Target, an ABC transporter ATP-binding protein from Clostridia (the sequence may be one domain of it): MKLHDISVSFGDKTVLSAFSGDFSAGITCLRGPSGGGKTTLLRVLAGLQAPTRGRVEHPFLRPSFLFQEDRLFPWLTAEQNVAAVLPESDGSKAALWLAAVELSAEGAAYPAQLSGGMQRRVALARALCYPGDALLLDEPFKGLDPPLMRRLIPLILRQTVPVIVATHSEEEVALLGGRVIAL
Starting binder, a minibinder of 66 residues: MLSAEEIYEEMKNTGLIIINDEKVKENMKKIFEEELGEKGLEAIKKYLEEMEKYLPEEFRRERRRR

Structure prediction before any mutation:
Amino acid sequence: MKLHDISVSFGDKTVLSAFSGDFSAGITCLRGPSGGGKTTLLRVLAGLQAPTRGRVEHPFLRPSFLFQEDRLFPWLTAEQNVAAVLPESDGSKAALWLAAVELSAEGAAYPAQLSGGMQRRVALARALCYPGDALLLDEPFKGLDPPLMRRLIPLILRQTVPVIVATHSEEEVALLGGRVIAL
Amino acid sequence: MLSAEEIYEEMKNTGLIIINDEKVKENMKKIFEEELGEKGLEAIKKYLEEMEKYLPEEFRRERRRR
């Protein structure tokens, strides 16, 4: 996945201007202020935002995208939310990912019964569970206390596909390693 | 009356679903049909309309016209 001179404008507002980058391998952290274009860049990488100008080379075929909002299906349990992204229902695989984010006891809970931090971890587990060719994370640890975030970082480090993480946390960038792009 | 397929497409169009994989789409539809029944699908549509406030502003305007 390579971007060549990508620009994105919404009417007269330009959010990305002639951006180039190589996202073919490893972990990339996107840094910068809110509204600086991190989410727009992730959406371009996910194929959810067509660029106004520029070219996308070798787009990801099946990116996994964790939105800044949790976007859980409120009528499904935590386990069902995670399993919904699998090509076949596999409650055991979904349960393993819930355990990996320290929610092994919460599989039967609906989103309304979960704290905001628990909902975020269900959304993260769902993104990790999907067998995609890239992992795109928009502030994945937002709302989580630092000790928990540190325990979850290894789940990202184990990924064998390209990972792009938008975060404004210097600690998260340091723990994730990889390349850093300021937006 | 909306089918699970129609609800899936509406969720995709609202940005609640980003999966572009036909096997995953079919599994999601199966889960939605099995869990929701006819009245549940109508409640989901109402919920999606109420959740619009959580979408990016530029995305909200386009979604309302489709």

Proteins of this family use ATP to drive transport across membranes. The target site is mostly loop, with some helix. Its greasy parts include Phe65, Phe67, Phe73, Trp75 and Leu76, with the small residues Ala83 and Ala84 close by on a helix. Its charged parts include Arg62, Arg71, Arg126 and Glu88. A binder here has to cover oily surface and also answer those charges. Structures and outcomes alike are computed, not measured: each mutation's effect is read from how a structure prediction model scores the interface.

What happens when glutamate 35, in the binder's second helix, becomes lysine? The mutant is expected to be a stronger binder, and it becomes the running best. The starting binder has no dependable modelled pose, so the old contacts of Glu35 cannot be read. In the new model, Lys35 lies against the target's Trp75 and Leu76. The long carbon chain of lysine can plausibly cover such greasy residues.

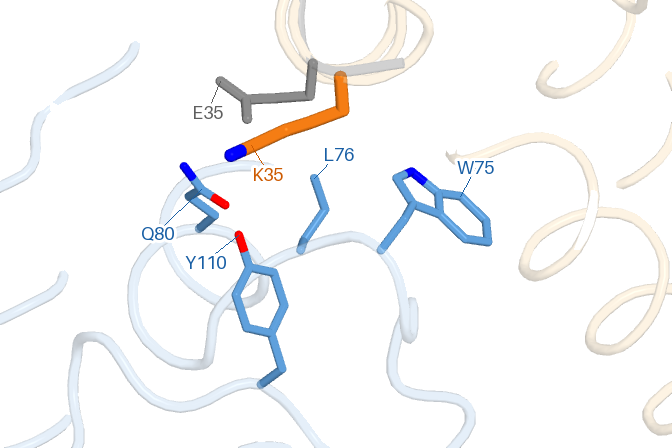
Close-up of glutamate 35 to lysine, with the old side chain gray, the new one orange and the target's Trp75, Leu76, Gln80 and Tyr110 blue. Dashes in these pictures mark polar contacts in a single prediction; some don't hold up in repeat predictions, and the text doesn't count them.

Next, what if leucine 16 and isoleucine 19, both in the loop after helix 1, become glutamine and threonine, while tyrosine 54 in helix 3 becomes aspartate? This triple mutant is inferior by the score, and the running best stays. Before the change, Leu16 touches the target's Arg71, Ile19 touches Tyr130 and Tyr54 touches Glu69. The mutant cannot be placed reliably, so its contacts are unknown. All three mutations remove greasy or aromatic surface, and aspartate also puts a negative charge near Glu69, but the trial cannot say which one hurts.

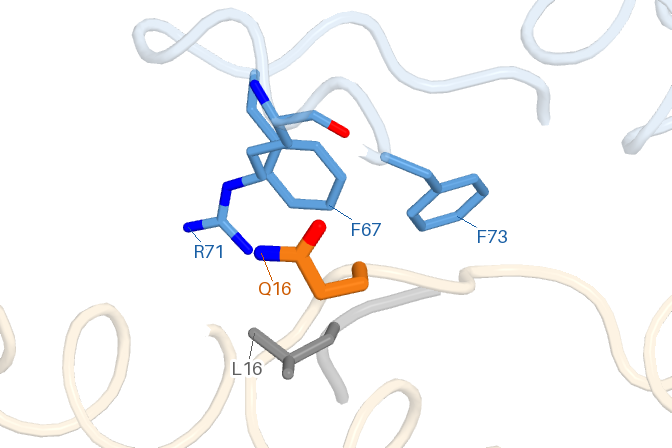
Close-up of leucine 16 to glutamine, with the target's Phe67, Arg71 and Phe73.

Does it help to turn asparagine 20, in the same loop, into histidine and phenylalanine 32, in helix 2, into methionine? The modelled interaction gets stronger, and both mutations are carried forward. The contacts alone would not suggest it. Asn20 gives up a side-chain hydrogen bond to the backbone of Leu61, its contact with Arg62 and a backbone hydrogen bond to Tyr130, while His20 only grazes Leu61. Met32 keeps Trp75 but loses Phe73. The binder also shifts, bringing Ile7 and Glu10 against Trp75 and giving Lys35 a hydrogen bond to Tyr110. The gain may come from this resettling, and the two mutations cannot be separated.

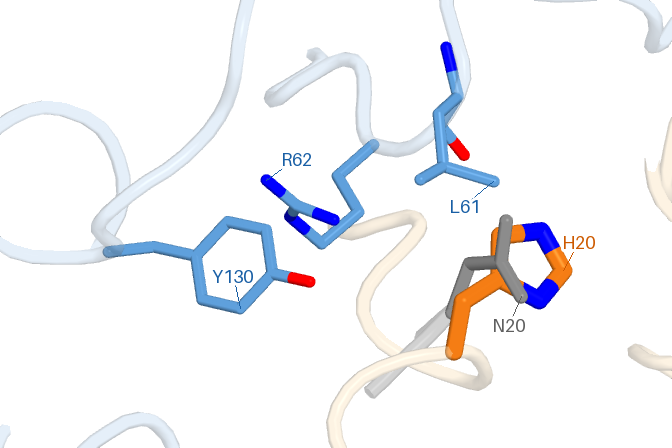
Close-up of asparagine 20 to histidine, with the target's Leu61, Arg62 and Tyr130.

What follows if lysine 30 becomes arginine, methionine 32 returns to phenylalanine and lysine 39, in helix 3, becomes glutamate? Together they are predicted to be advantageous, and all three join the running best. Arg30 keeps the salt bridge to the target's Glu88 that Lys30 makes. Phe32 now reaches Phe73, Trp75 and Leu76, where Met32 touches only Trp75. Residue 39 has no lasting contact with the target before or after. The wider aromatic contact is a likely contributor, though the trial does not isolate it.

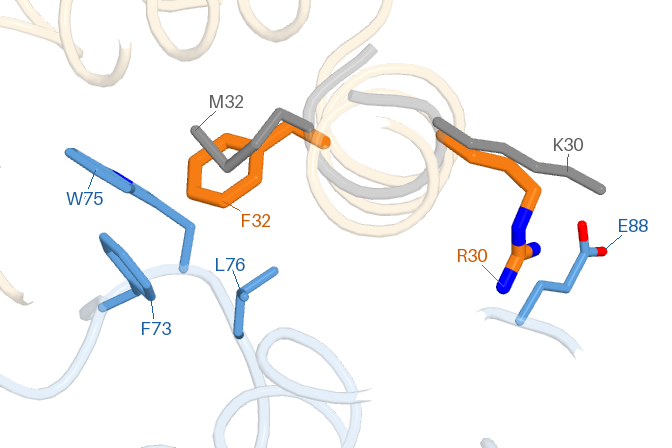
Close-up of methionine 32 to phenylalanine and lysine 30 to arginine, with the target's Phe73, Trp75, Leu76 and Glu88.

Can tyrosine 47, in helix 3, lose only its hydroxyl and become phenylalanine? Predicted affinity falls sharply, so Tyr47 stays. The tyrosine rests against the target's Phe73; the phenylalanine does not hold that contact, and Ile18 loses Phe67 as well. The hydroxyl seems to matter, but the contacts show no hydrogen bond from it to the target, so how it helps stays open.

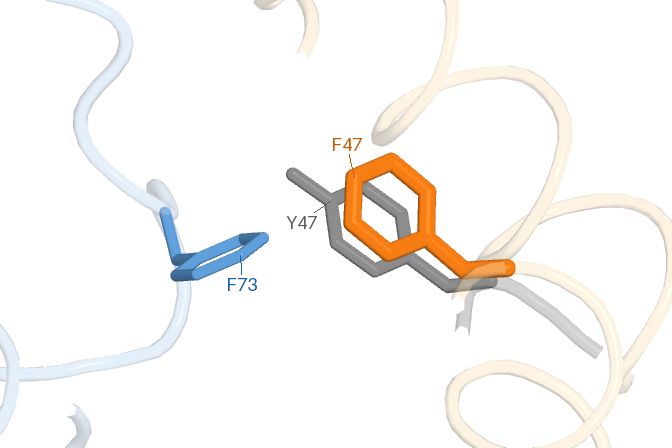
Close-up of tyrosine 47 to phenylalanine, with the target's Phe73.

Would a greasy side chain serve better at position 27 in helix 2, with asparagine becoming leucine? No: the mutation is predicted to be strongly damaging, and the running best is unchanged. Asn27 uses its side chain to hydrogen-bond to the backbone of the target's Ala83 and Leu86, and it also touches Pro87 and Glu88. The leucine version has no reliable pose. Leucine cannot form side-chain hydrogen bonds, which probably explains much of the loss.

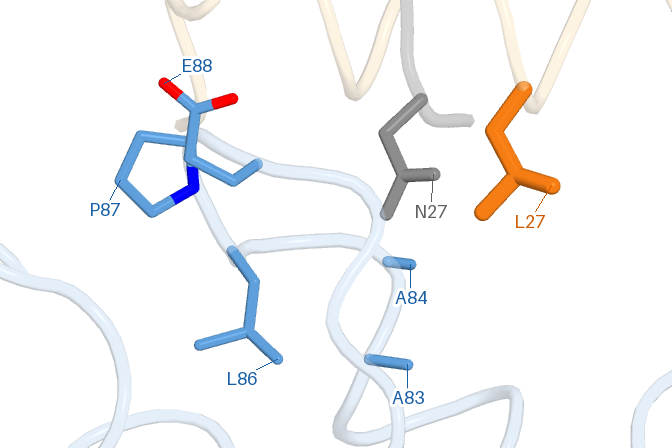
Close-up of asparagine 27 to leucine, with the target's Ala83, Ala84, Leu86, Pro87 and Glu88.

Is the charge at position 30 needed, or will a polar side chain do, with arginine becoming glutamine? The mutant is expected to be a much weaker binder and is dropped. Arg30 forms a salt bridge with Glu88; Gln30, which is neutral, makes no lasting contact. The pose shifts too, and Ile7 and Glu10 both come away from Trp75. Loss of the charge pairing is the simplest reading.

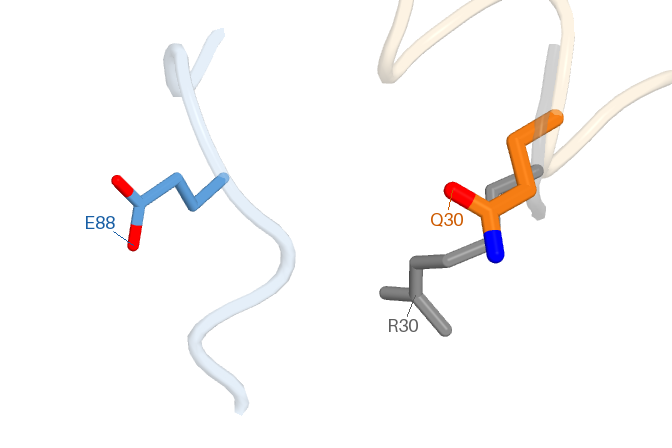
Close-up of arginine 30 to glutamine, with the target's Glu88.

What does a negative charge do at position 28 of helix 2, where methionine becomes aspartate? By the score it is far inferior, and Met28 is kept. Met28 sits against the target's Ala84, and the aspartate version cannot be placed with confidence. A charged side chain is probably a poor partner for that small, greasy spot.

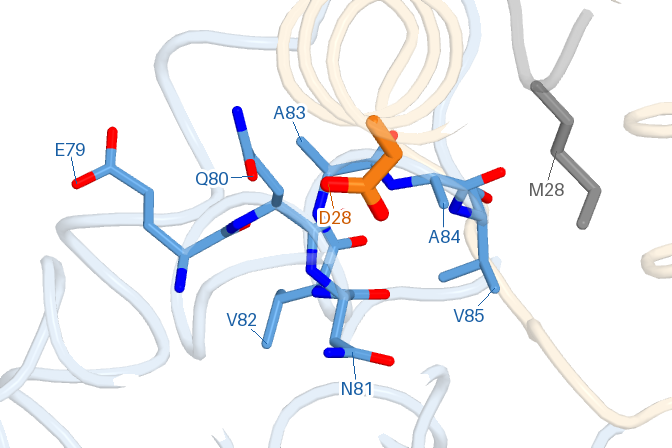
Close-up of methionine 28 to aspartate, with the variant laid onto the earlier design's pose and the target's Glu79, Gln80, Asn81, Val82, Ala83, Ala84 and Val85.

Now take two mutations at once: glutamate 10, in helix 1, to lysine and isoleucine 18, in the loop, to alanine. How does the pair fare? The modelled interaction gets much weaker, and neither is kept. Glu10 lies against Trp75, and Lys10 loses it. Ile18 touches Leu48 and Phe67, while Ala18 touches Leu48 and Phe65. New polar contacts appear, including a salt bridge from Asp21 to Arg62, yet they do not rescue the score. Alanine's smaller greasy surface may contribute, but the pair cannot be untangled.

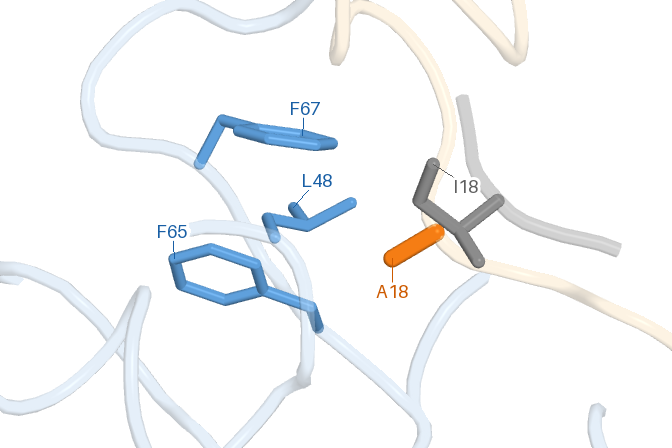
Close-up of isoleucine 18 to alanine, with the target's Leu48, Phe65 and Phe67.

Could more bulk help in helix 2, with isoleucine 31 becoming tryptophan, while aspartate 21 in the loop becomes glycine? The pair is predicted to be badly damaging, and the running best stands. Ile31 nestles against the target's Leu76, Ala83 and Ala84, whereas Asp21 makes only marginal contact with Tyr130. The double mutant yields no trustworthy pose. Tryptophan may simply be too large for the place isoleucine fills, though glycine 21 could share the blame.

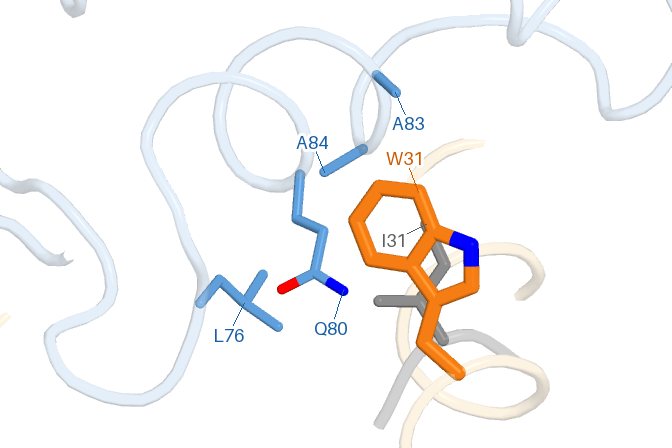
Close-up of isoleucine 31 to tryptophan, with the target's Leu76, Gln80, Ala83 and Ala84.

What if isoleucine 19 becomes arginine and proline 56, in the loop after helix 3, becomes threonine? A far weaker binder is expected, and both are discarded. Ile19 covers Val85 and Tyr130; Arg19 instead hydrogen-bonds through its side chain to the backbone of Ala46. Pro56 touches Gly47, and Thr56 has no lasting contact. The pose moves as well. Swapping greasy cover for a charge is one plausible cause, not separable from the change at 56.

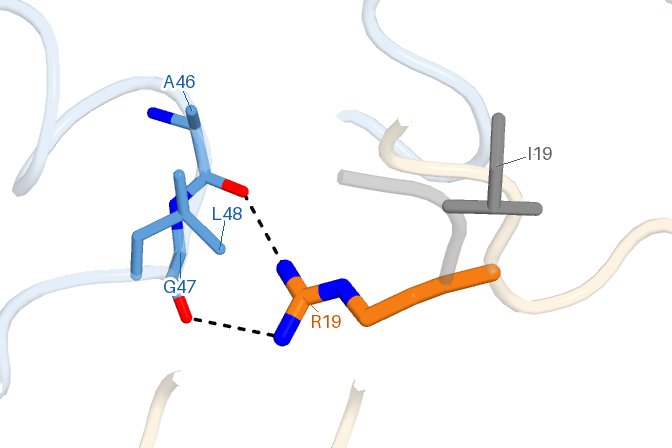
Close-up of isoleucine 19 to arginine, with the old binder laid onto the new pose and the target's Ala46, Gly47 and Leu48.

How much does the exact shape at position 16 matter, if leucine becomes its isomer isoleucine? Very little: the mutation is predicted to be tolerated, with a score about level, and the running best keeps leucine. The backbone hydrogen bond from residue 16 to Arg71 disappears, and His20 loses Arg62 and Pro63. In exchange, Asp21 forms a salt bridge with Arg62, Pro56 meets Pro59 and Phe59 meets Leu61. Similar size and greasiness, with losses offset by gains, may account for the even result.

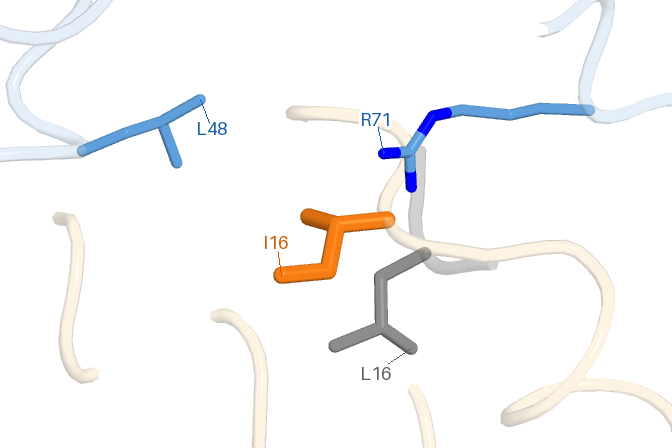
Close-up of leucine 16 to isoleucine, with the target's Leu48 and Arg71.

Can a large aromatic replace arginine 30, as tryptophan? Predicted affinity drops steeply, and Arg30 remains. The arginine's salt bridge with Glu88 has no counterpart in tryptophan, which is uncharged. The mutant's own pose is too uncertain to read. As with glutamine here, the missing positive charge is the likely fault.

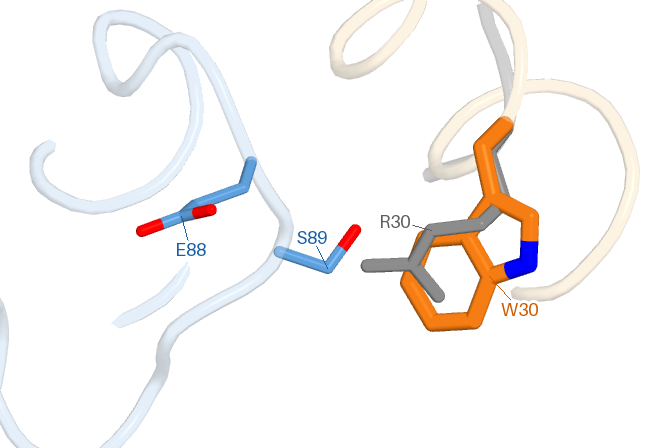
Close-up of arginine 30 to tryptophan, with the target's Glu88 and Ser89.

Will a flexible greasy chain do at position 47, with tyrosine becoming methionine? This variant also scores far below the running best and is rejected. Met47 only brushes Phe73, where Tyr47 rests firmly. Elsewhere, Leu16 and His20 lose backbone hydrogen bonds to Arg71 and Tyr130, and Ile19 leaves Val85. Methionine lacks both the ring and the hydroxyl; since phenylalanine also fails, a ring alone appears insufficient.

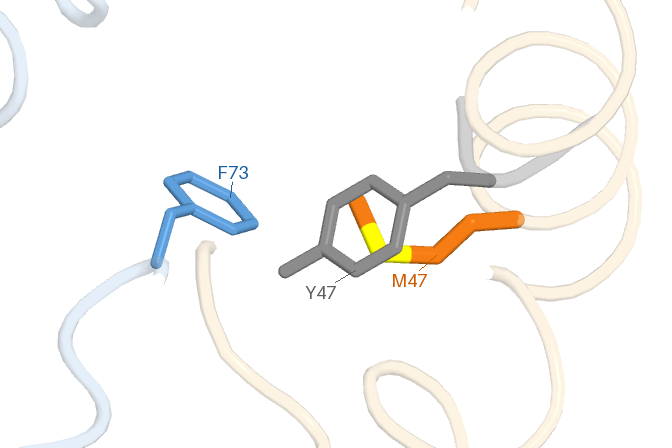
Close-up of tyrosine 47 to methionine, with the target's Phe73.

What becomes of helix 2 when valine 24 turns to tyrosine, arginine 30 to histidine and isoleucine 31 to threonine? The modelled interaction weakens greatly, and none of the three is retained. Val24 covers Val85, Leu86, Pro87 and Tyr130; Arg30 pairs with Glu88; Ile31 covers Leu76, Ala83 and Ala84. The mutant has no dependable pose. Changing three contact residues together may disturb size, charge and greasy cover at once, so no single culprit emerges.

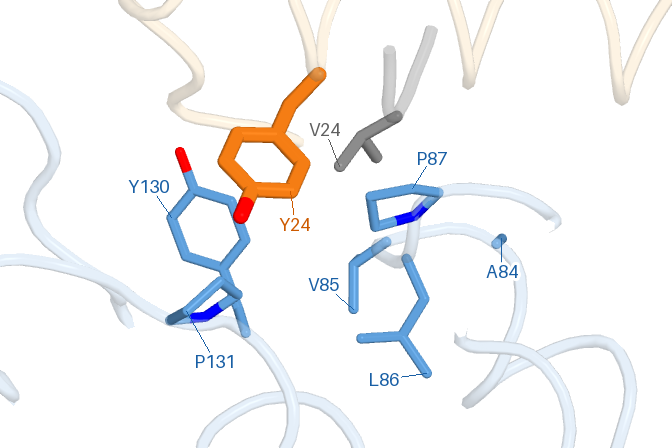
Close-up of valine 24 to tyrosine, with the target's Ala84, Val85, Leu86, Pro87, Tyr130 and Pro131.

And if threonine 14, at helix 1, becomes glycine, tyrosine 47 leucine and proline 56 glutamine? The triple mutant is far inferior by the score, so the running best holds. Thr14 loses most of its contact with Arg71, Leu47 loses Phe73 and Gln56 loses Gly47. The pose shifts, and Ile17 and Ile18 give up Phe73 and Phe67. The lost side-chain surface fits the fall, but the shares of the three are unknown.

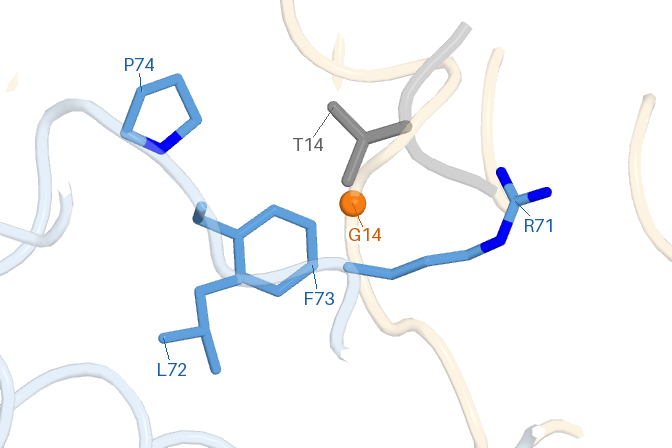
Close-up of threonine 14 to glycine, with the target's Arg71, Leu72, Phe73 and Pro74.

What can a mutation do away from the target, when methionine 51 in helix 3 becomes glutamine? It is predicted to be strongly advantageous, and Gln51 enters the running best. Neither side chain has a lasting contact with the target. Leu16 gains Leu48, Pro56 gains Pro59 and Phe59 gains Leu61, while His20 loses Pro63. These modest changes do not explain so large a gain.

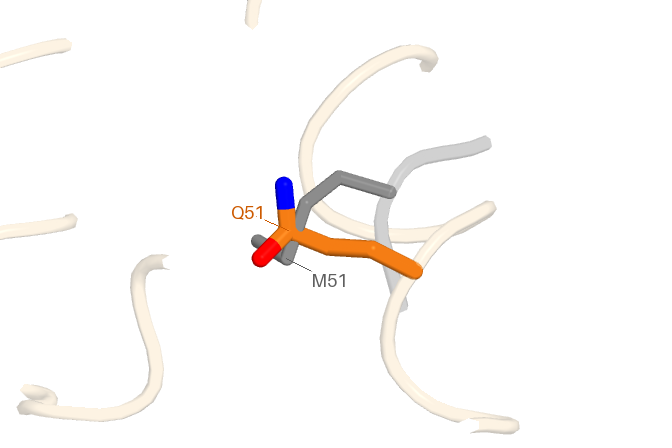
Close-up of methionine 51 to glutamine, where no target residue is close enough to be drawn.

Does helix 2 accept proline in place of phenylalanine 32? It is expected to bind far more weakly, and Phe32 stays. Phe32 covers Phe73, Trp75 and Leu76, and the proline version has no reliable pose. Proline removes the aromatic ring and tends to disrupt helices, so either effect could contribute.

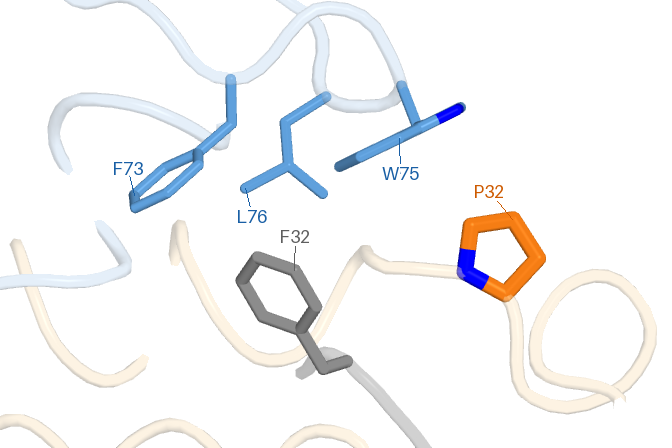
Close-up of phenylalanine 32 to proline, with the variant laid onto the earlier design's pose and the target's Phe73, Trp75 and Leu76.

The overall best is therefore the design that gained glutamine 51. It differs from the start by lysine 35, histidine 20, arginine 30, glutamate 39 and glutamine 51, and it is predicted to be far superior to the start, with a confident modelled interface.

Overall best design: MLSAEEIYEEMKNTGLIIIHDEKVKENMKRIFEEKLGEEGLEAIKKYLEEQEKYLPEEFRRERRRR

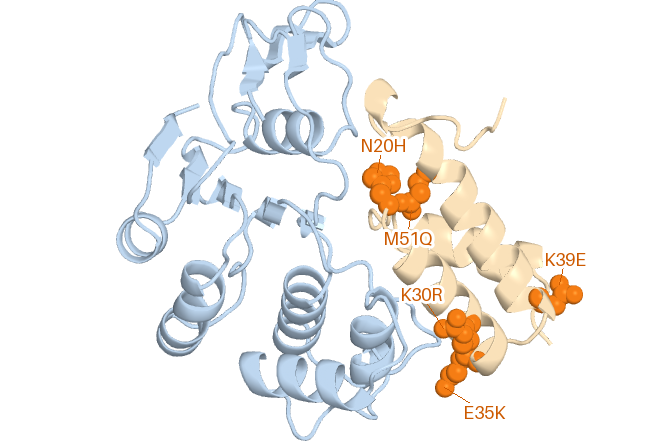
The whole final complex, with the target pale blue, the binder pale orange and the side chains that differ from the start as orange spheres.

What does this target want from a binder? The predictions favor a second helix that mixes greasy and polar contacts. Position 30 wants a positive charge facing Glu88: lysine and arginine both keep the salt bridge, while glutamine and tryptophan each fail alone. Position 27 wants asparagine, whose side chain bonds to the target's backbone, and not leucine. Position 28 suits methionine against Ala84, and not aspartate. Position 35 favors lysine over glutamate, and in the final model it reaches Leu76 and Tyr110. At position 32, phenylalanine covers Phe73, Trp75 and Leu76, and proline is to be avoided; methionine was never compared with it alone.

Tyrosine 47 also looks important, since phenylalanine and methionine each fail there. Greasy side chains at 18, 19, 24 and 31 appear to suit the site, but their replacements were tried only in groups, so that advice is less certain. Position 16 accepts leucine or isoleucine. Glutamine 51 is a reminder that a residue with no lasting target contact can still shift the prediction greatly, for reasons the contacts leave open.